The target was a DUF72 domain-containing protein from Pseudomonadota, possibly a single domain of the full protein. Its site combined helical surface with adjoining loops and was addressed by a 93-residue minibinder.

Target sequence: MESSALVLVGAVDWVHPAWRGQFYPEGLPDDWLLSYYNTQFEAVYLAAERWRDVSPATWAQWLADTQDGFHFILETAARAPYVPASGRVVVADAAWEAKHVSWLDAQPDLRALAARITQHAARAEPLFVFSRSGDLARLEQVKSLKEVLGY

Starting binder sequence: SYRPYVAALSGGWAGMSRRTRRIIEIFLLIVLYMIRVTGTKDFAIRWLKRKAPGLSGDEREFAENLAKTLEEVDDEEAFKIAEELLKEIRKLN

Predicted complex (target, then binder):
Amino acid sequence: MESSALVLVGAVDWVHPAWRGQFYPEGLPDDWLLSYYNTQFEAVYLAAERWRDVSPATWAQWLADTQDGFHFILETAARAPYVPASGRVVVADAAWEAKHVSWLDAQPDLRALAARITQHAARAEPLFVFSRSGDLARLEQVKSLKEVLGY
Amino acid sequence: SYRPYVAALSGGWAGMSRRTRRIIEIFLLIVLYMIRVTGTKDFAIRWLKRKAPGLSGDEREFAENLAKTLEEVDDEEAFKIAEELLKEIRKLN
Repeated sequence: MESSALVLVGAVDWVHPAWRGQFYPEGLPDDWLLSYYNTQFEAVYLAAERWRDVSPATWAQWLADTQDGFHFILETAARAPYVPASGRVVVADAAWEAKHVSWLDAQPDLRALAARITQHAARAEPLFVFSRSGDLARLEQVKSLKEVLGY
Repeated sequence: SYRPYVAALSGGWAGMSRRTRRIIEIFLLIVLYMIRVTGTKDFAIRWLKRKAPGLSGDEREFAENLAKTLEEVDDEEAFKIAEELLKEIRKLN
């Protein structure tokens, strides 16, 4: 019943140059990228450098560009930057990442991933699956696995 | 019925540039997704209205007309209109 809310697939950042002309159709305005990204992915991971200087106005735009189930997972930043008061935004330390994040590499062990998804679903705990490289083929594999598992 | 709305909104698509039709297709993908996941038209309408001023020409006109049409119909009709429009634009693209 809670399948899609428990497995969230995405990448580090929604900006990847290799996605232009492939994932992002030619002519897509830059300020639409996040909304389009959200049609295919449920979360995004942002490195500390990427988000630490983001203004409240920009956060308001990012939240407005994504639906309520979309999550921003933020690497813990060294200084105390602005973080919006939203349940859709999580500041992740190492312990949180170990518990909730599965990093997608070039040769993923899909059986191990399926087992981890099943364990998280049984505990009603979210699992975020992120690609650092933005490898669309691997991301598609995970989306297919998620569908096959019923999540 | 939603069919007259679809006919009105899709009029003139064949005469538009390929770039414009792709932008319209992208609008429809995003709008349809937003209606499907929220169960209501309201988020999609707000999104269209917020994005339309950054556009010009046929793209802006379509975005404004779509937002106006979605305001006039209920959530179920809004979903059907977006779905049918997406089917129609894909036939041209």

The site comprised a loop running from target P25 to P29, a helical stretch bearing target D31, W32, S35, Y36, N38, T39 and Q40, and a helix-to-loop segment formed by target Q61 and A64 through Q67. The binder faced it mainly with helices 2 and 3. All structures and changes in binding described here were computed, and none was measured. Each design was made from, and compared with, the best one so far, termed the reference, which was initially the starting binder. Residues belong to the binder unless marked as the target's.

The K51H variant was predicted to be a far worse binder than the reference. From helix 3, K51 had formed salt bridges with target D31 and D65, hydrogen-bonded to the backbone of target D31 and rested against target W32. Histidine still touched the tryptophan and hydrogen-bonded to the aspartates, but the salt bridges were gone. A shorter, mostly neutral side chain was probably a poor match for this acidic patch.

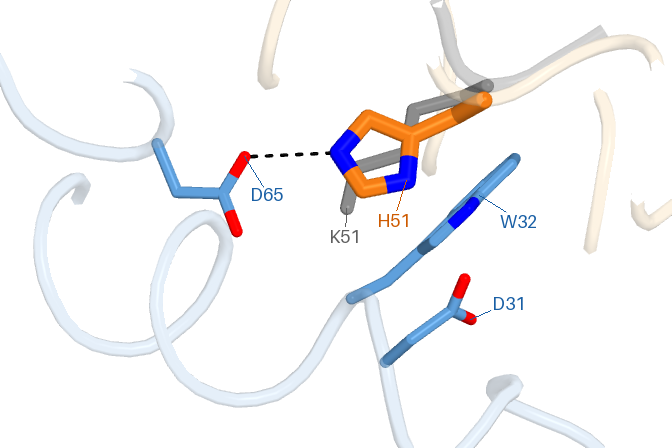
K51H beside target D31, W32 and D65, with the old side chain in gray, the new one in orange and target residues in blue. In every panel, a dashed line is a polar contact in that particular model; only those that persist from model to model count as bonds in the text.

Changing the binder by Y33Q+K51P impaired predicted binding. On helix 2, Q33 kept the tyrosine's contact with target T39 but lost its packing and backbone hydrogen bond with target N38. P51 retained none of the lysine's interactions, and nearby contacts shifted, with R50 losing its hydrogen bond to target A64. Proline removes the charge and can distort a helix, although its share of the decline was not isolated.

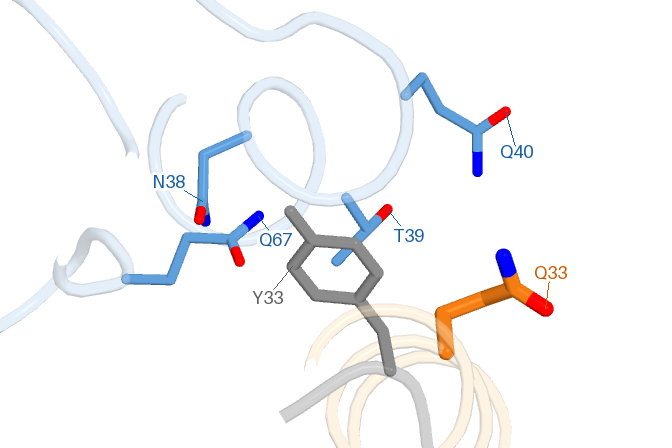
Y33Q with target N38, T39, Q40 and Q67.

Set against the reference, R22N+R50P was modelled as a weaker binder. R22 on helix 2 had lain against target E26, while R50 on helix 3 had formed a salt bridge with target D65 and both touched and hydrogen-bonded to target A64. Neither replacement held a persistent contact, and F43 also lost touch with target A64. The missing arginine interactions, strain from a helical proline, or both could have been responsible.

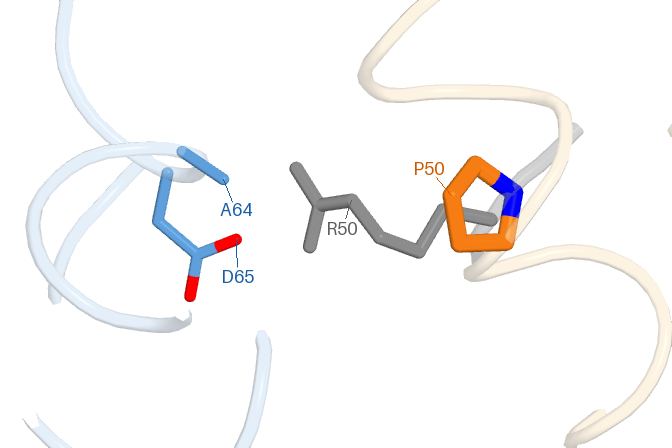
R50P near target A64 and D65.

Introducing I23A+L55Y greatly decreased predicted affinity. I23 on helix 2 and L55 in a loop had both packed against target W32. Alanine only grazed that ring, whereas tyrosine kept the contact, added a hydrogen bond to it and reached target P29. The added contacts evidently did not compensate, perhaps because the tryptophan was better accommodated between the original aliphatic side chains.

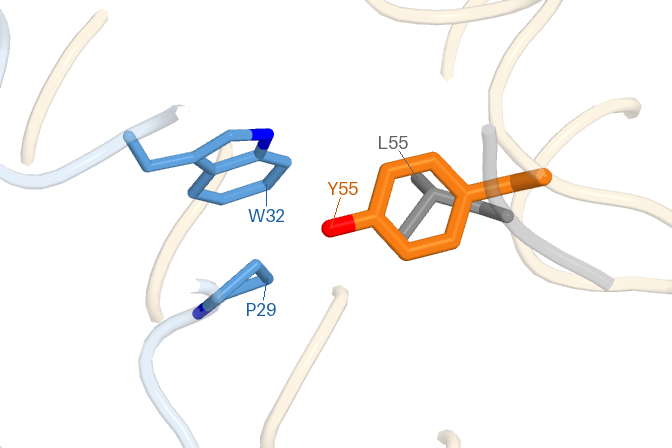
L55Y alongside target P29 and W32.

If tested, I30A+F43I would be expected to come out far behind the reference. I30 on helix 2 had sat against target S35 and Y36, and F43 on helix 3 against target A64, T66 and Q67. The variant could not be placed reliably on the target, so its contacts were unknown. Shrinking hydrophobic side chains on both helices plausibly removed too much packing surface.

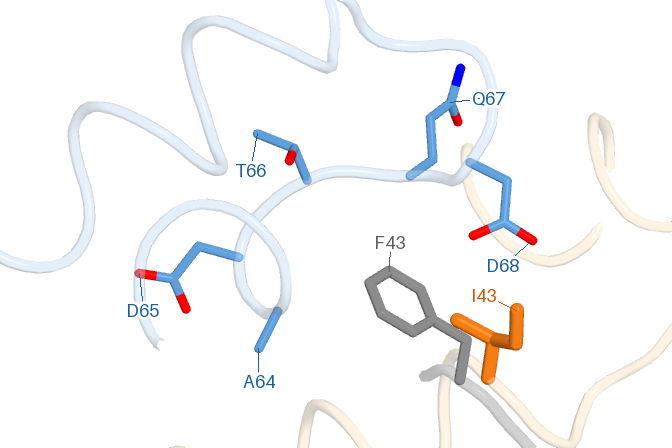
F43I with the target segment from A64 to D68.

The F43I+R50E variant was a far worse predicted binder than the reference. F43 and R50 had together covered target A64 through Q67, and no dependable binding arrangement emerged without them. Isoleucine lacks the flat face of phenylalanine, and glutamate would put a negative charge near target D65, where arginine had formed a salt bridge. Either change may have contributed.

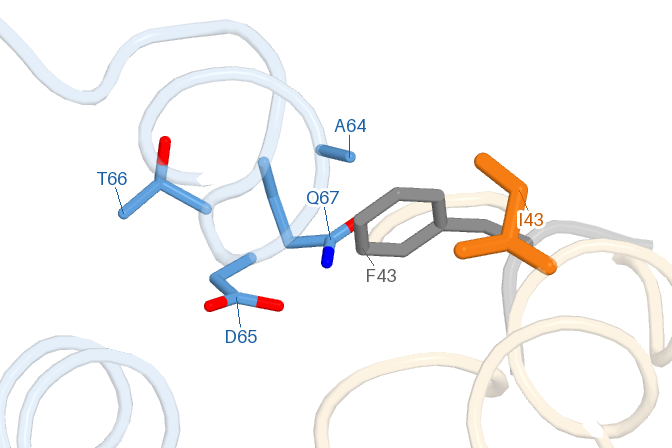
F43I near target A64, D65, T66 and Q67.

The substitution V37L enhanced predicted binding. Like valine, leucine at this helix 2 position lay against target Q67. Elsewhere, L29 gained contact with target Y36, while Y33 lost its packing and hydrogen bond with target N38. A small adjustment in how the helix sat was possible, but the contacts did not clearly explain the gain. This design became the reference.

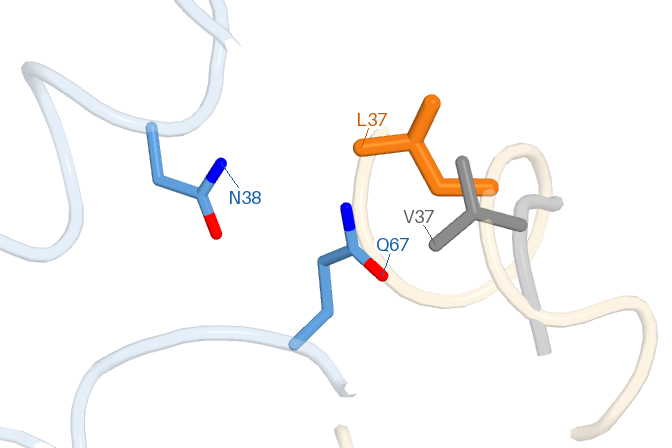
V37L beside target N38 and Q67.

Compared with the new reference, F43S+K51Q was computed to be a much weaker binder. Serine removed the ring that had covered target A64, T66 and Q67, and glutamine removed the charge that had paired with target D65. The modelled complex was too uncertain to assign new contacts. Helix 3 had probably lost both packing and electrostatic attraction.

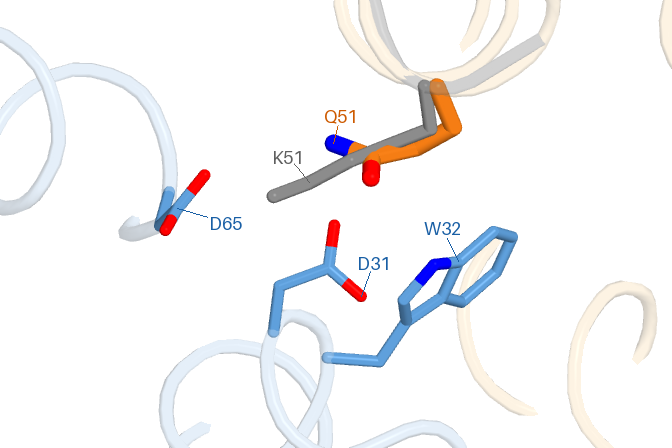
K51Q, with the variant laid onto the reference's pose, near target D31, W32 and D65.

Introducing R36E+F43H sharply lowered predicted affinity. Position 36 on helix 2 had no lasting target contact before or after. H43 hydrogen-bonded to target Q67 and the backbone of target A64, but of the phenylalanine's packing it kept only that with target Q67. Contacts regained by I30 with target S35 and by Y33 with target N38 did not rescue the design. Polar bonds may have been a poor exchange for broad nonpolar packing, though the charge reversal could also have mattered near an acidic site.

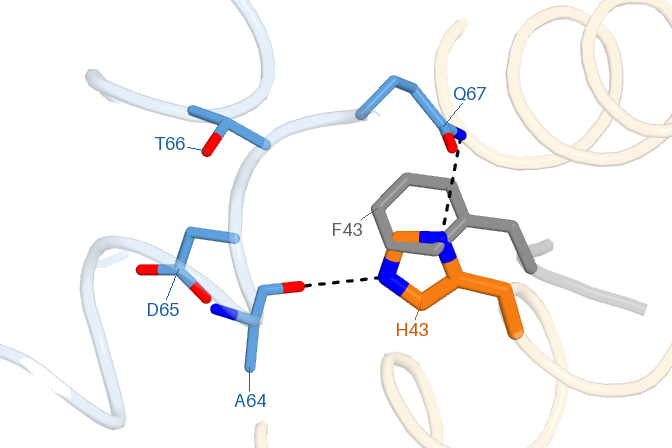
F43H with target A64, D65, T66 and Q67.

In a test, L48A+D74S would be expected to finish ahead of the reference. Neither position 48 in helix 3 nor position 74 in a loop engaged the target consistently, with either the old or the new residue, so the contacts offered no explanation. An indirect effect on the binder's own packing or charge was conceivable. Both substitutions were carried forward with V37L.

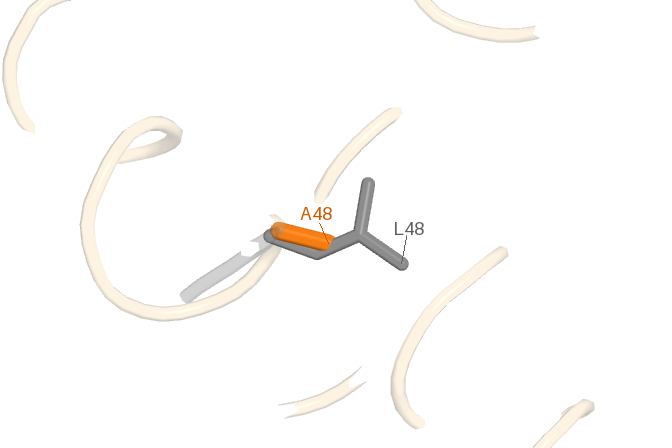
L48A, with no target residue close enough to be drawn.

The W47H+K51N variant was predicted to bind less well than this reference. W47 on helix 3 had packed against target W32 and S35 and hydrogen-bonded to the serine, whereas histidine kept only the tryptophan contact. N51 touched and hydrogen-bonded to target W32 but gave up the salt bridges to target D31 and D65. Among other shifts, R46 gained hydrogen bonds to the backbone of target A64 and T66. These apparently did not make up for the smaller ring and missing charge.

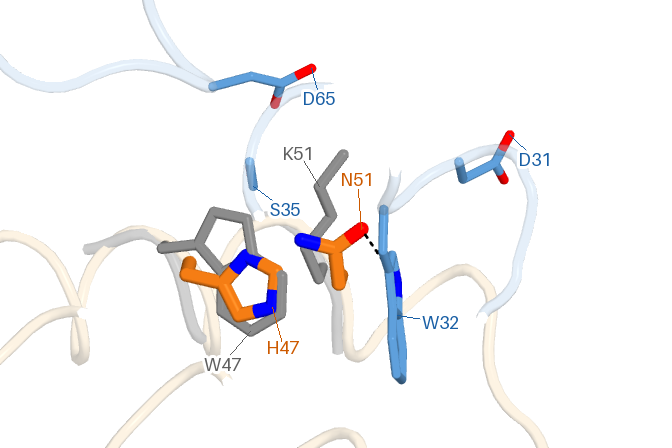
W47H+K51N among target D31, W32, S35 and D65.

Changing the binder by F27P+L55A severely impaired modelled binding. Both positions still touched target W32, and E59 joined them. On helix 2, however, R22 lost a hydrogen bond to the backbone of target E26, and I23 parted from target P29 and W32. This pattern suggested that proline had disturbed the preceding turn of the helix, although the smaller side chain at position 55 may have added to the cost.

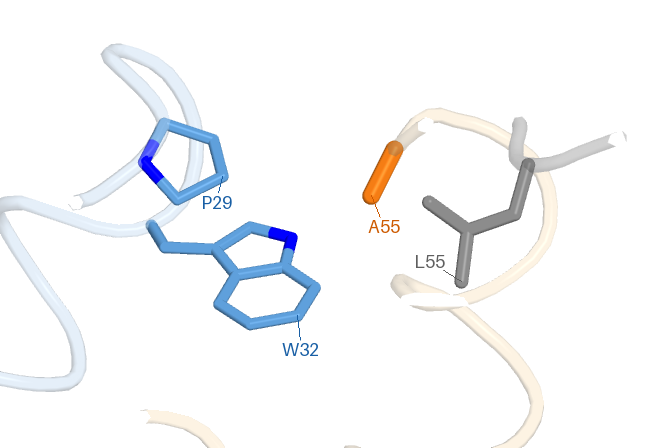
L55A beside target P29 and W32.

Set against the reference, I26L+L37A was a stronger predicted binder. On helix 2, L26 kept the isoleucine's contacts with target G27 and L28 and exchanged target W32 for P25. L37 had packed against target N38 and Q67, while alanine only brushed target T39 and Q67. In addition, Y33 reached target Y36 and I23 left target W32. Helix 2 may have settled more favorably along the target loop, but neither substitution could be credited alone. Both were kept in the new reference.

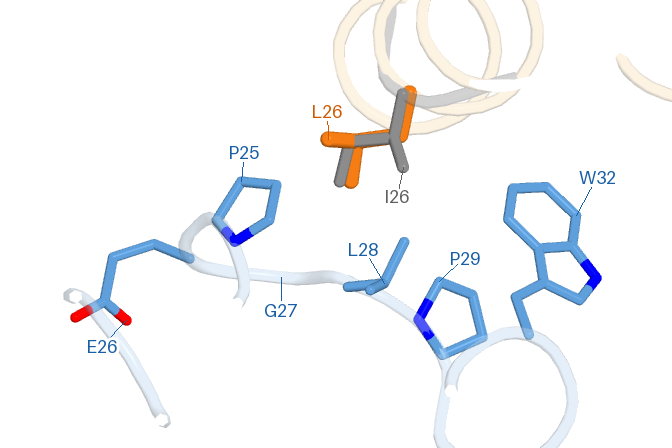
I26L with the target loop from P25 to P29 and target W32.

Introducing L26I+R50W left predicted affinity essentially unchanged. Isoleucine returned from target P25 to W32, which I23 also regained. W50 replaced the salt bridge to target D65 with a hydrogen bond and lay against target Q61 and A64, while R46 bonded to the backbone of target T66. Either both substitutions were tolerated or their effects cancelled, and the reference was retained.

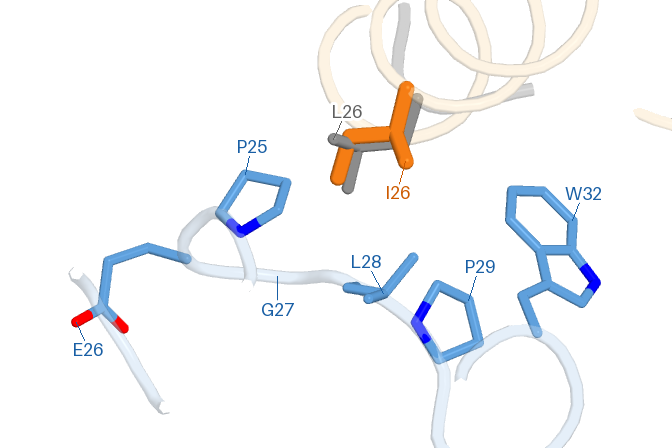
L26I near target P25 through P29 and W32.

If tested, L26H+I30W would be expected to fall far behind the reference. L26 had fitted against target P25, G27 and L28, and I30 against target W32 and Y36. No trustworthy placement was obtained for the variant. A polar histidine may have suited the nonpolar loop surface poorly, and tryptophan may have been too bulky beside the target's aromatic rings.

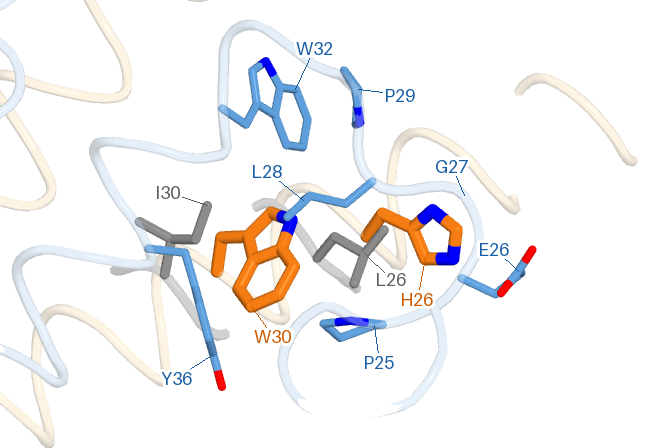
L26H+I30W with target P25 through P29, W32 and Y36.

The Y33K+M34Q variant was predicted to be about as good a binder as the reference and was not adopted. K33 preserved the tyrosine's packing against target Y36 and T39, presumably through the hydrocarbon part of its side chain. M34 had rested on target S35, whereas glutamine only skimmed target S35 and T39. This part of helix 2 appeared to accept long polar residues.

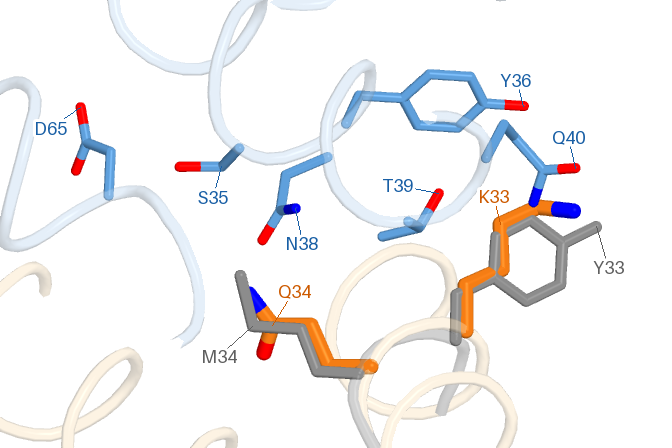
Y33K+M34Q near target S35, Y36, N38 and T39.

The substitution R50L had no appreciable net effect on predicted binding, and the reference stood. Leucine still packed against target A64 but lost the hydrogen bond to its backbone and the salt bridge to target D65. Meanwhile, R46 gained a hydrogen bond to the backbone of target T66 and a salt bridge with target D68. The polar contacts of R50 thus seemed either dispensable or replaceable by those of its neighbor.

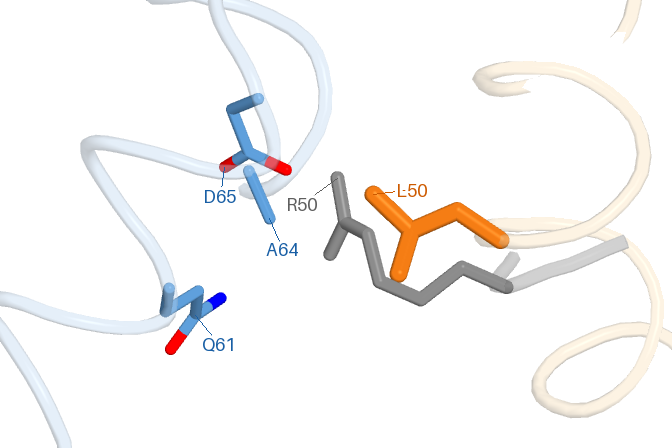
R50L beside target Q61, A64 and D65.

Compared with the reference, F27L+R50V was modelled as a roughly equivalent binder and was not carried forward. Leucine maintained the phenylalanine's packing against target W32, while valine made none of the arginine's contacts with target A64 and D65. Position 27 therefore seemed not to need an aromatic ring. The tolerance at position 50 also suggested that the earlier losses involving R50P and R50E arose from the proline, the negative charge or the accompanying substitutions, more than from removing arginine.

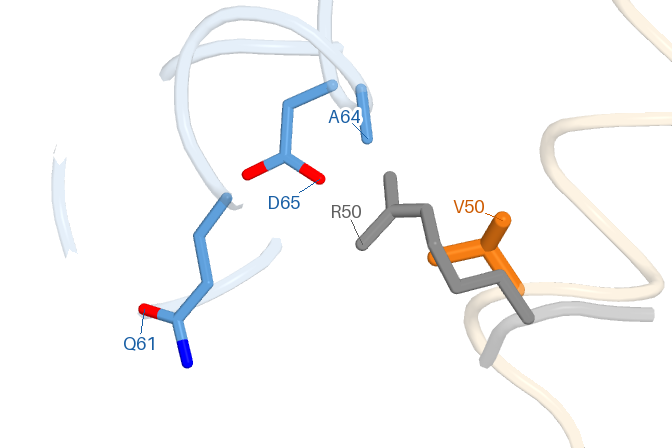
R50V with target Q61, A64 and D65.

The best design overall was the reference established by I26L+L37A. It differed from the starting binder by I26L+V37A+L48A+D74S and was predicted to bind far better, with a confidently modelled interface.

Final binder sequence: SYRPYVAALSGGWAGMSRRTRRIIELFLLIVLYMIRATGTKDFAIRWAKRKAPGLSGDEREFAENLAKTLEEVSDEEAFKIAEELLKEIRKLN

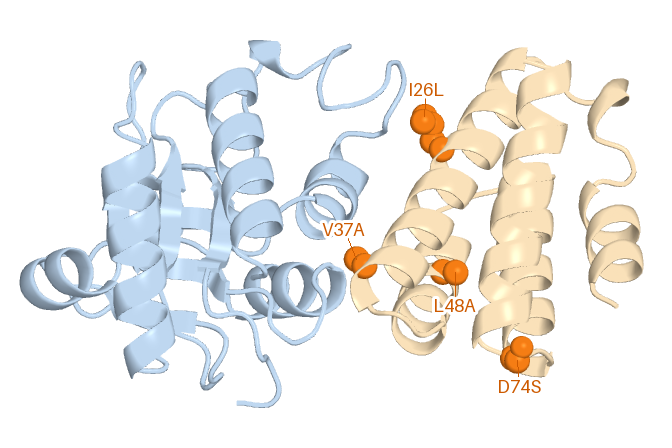
The whole final complex, with the target in pale blue, the binder in pale orange and the side chains that differ from the start as orange spheres.

Taken together, the predictions favored a binder that surrounds target W32 and Y36 with hydrophobic side chains and presents a positive charge to target D31 and D65. K51 supplied that charge and had the most direct support, since histidine there was very costly on its own. F27, I30, W47 and L55 enclosed target W32, with W47 also hydrogen-bonding to target S35. Medium-sized aliphatic residues at positions 23 and 26 covered the adjacent target loop, and the nonpolar ring of F43 covered target D65 through Q67. These packing preferences were inferred from paired substitutions and were less certain individually.

The predictions allowed more freedom elsewhere, accepting leucine at position 27, long polar residues at 33 and 34, and leucine, valine or tryptophan at 50. Position 37 showed no simple size preference, as both leucine and alanine appeared in improved designs, and L48A+D74S was favored despite making no steady contact with the target. The changes to avoid were those found in designs with weaker predicted binding: neutral residues at 51, smaller or polar residues at 43 and 47, much smaller or larger residues at 30 and 55, alanine at 23, histidine at 26, glutamate at 36 or 50, and proline within either interface helix.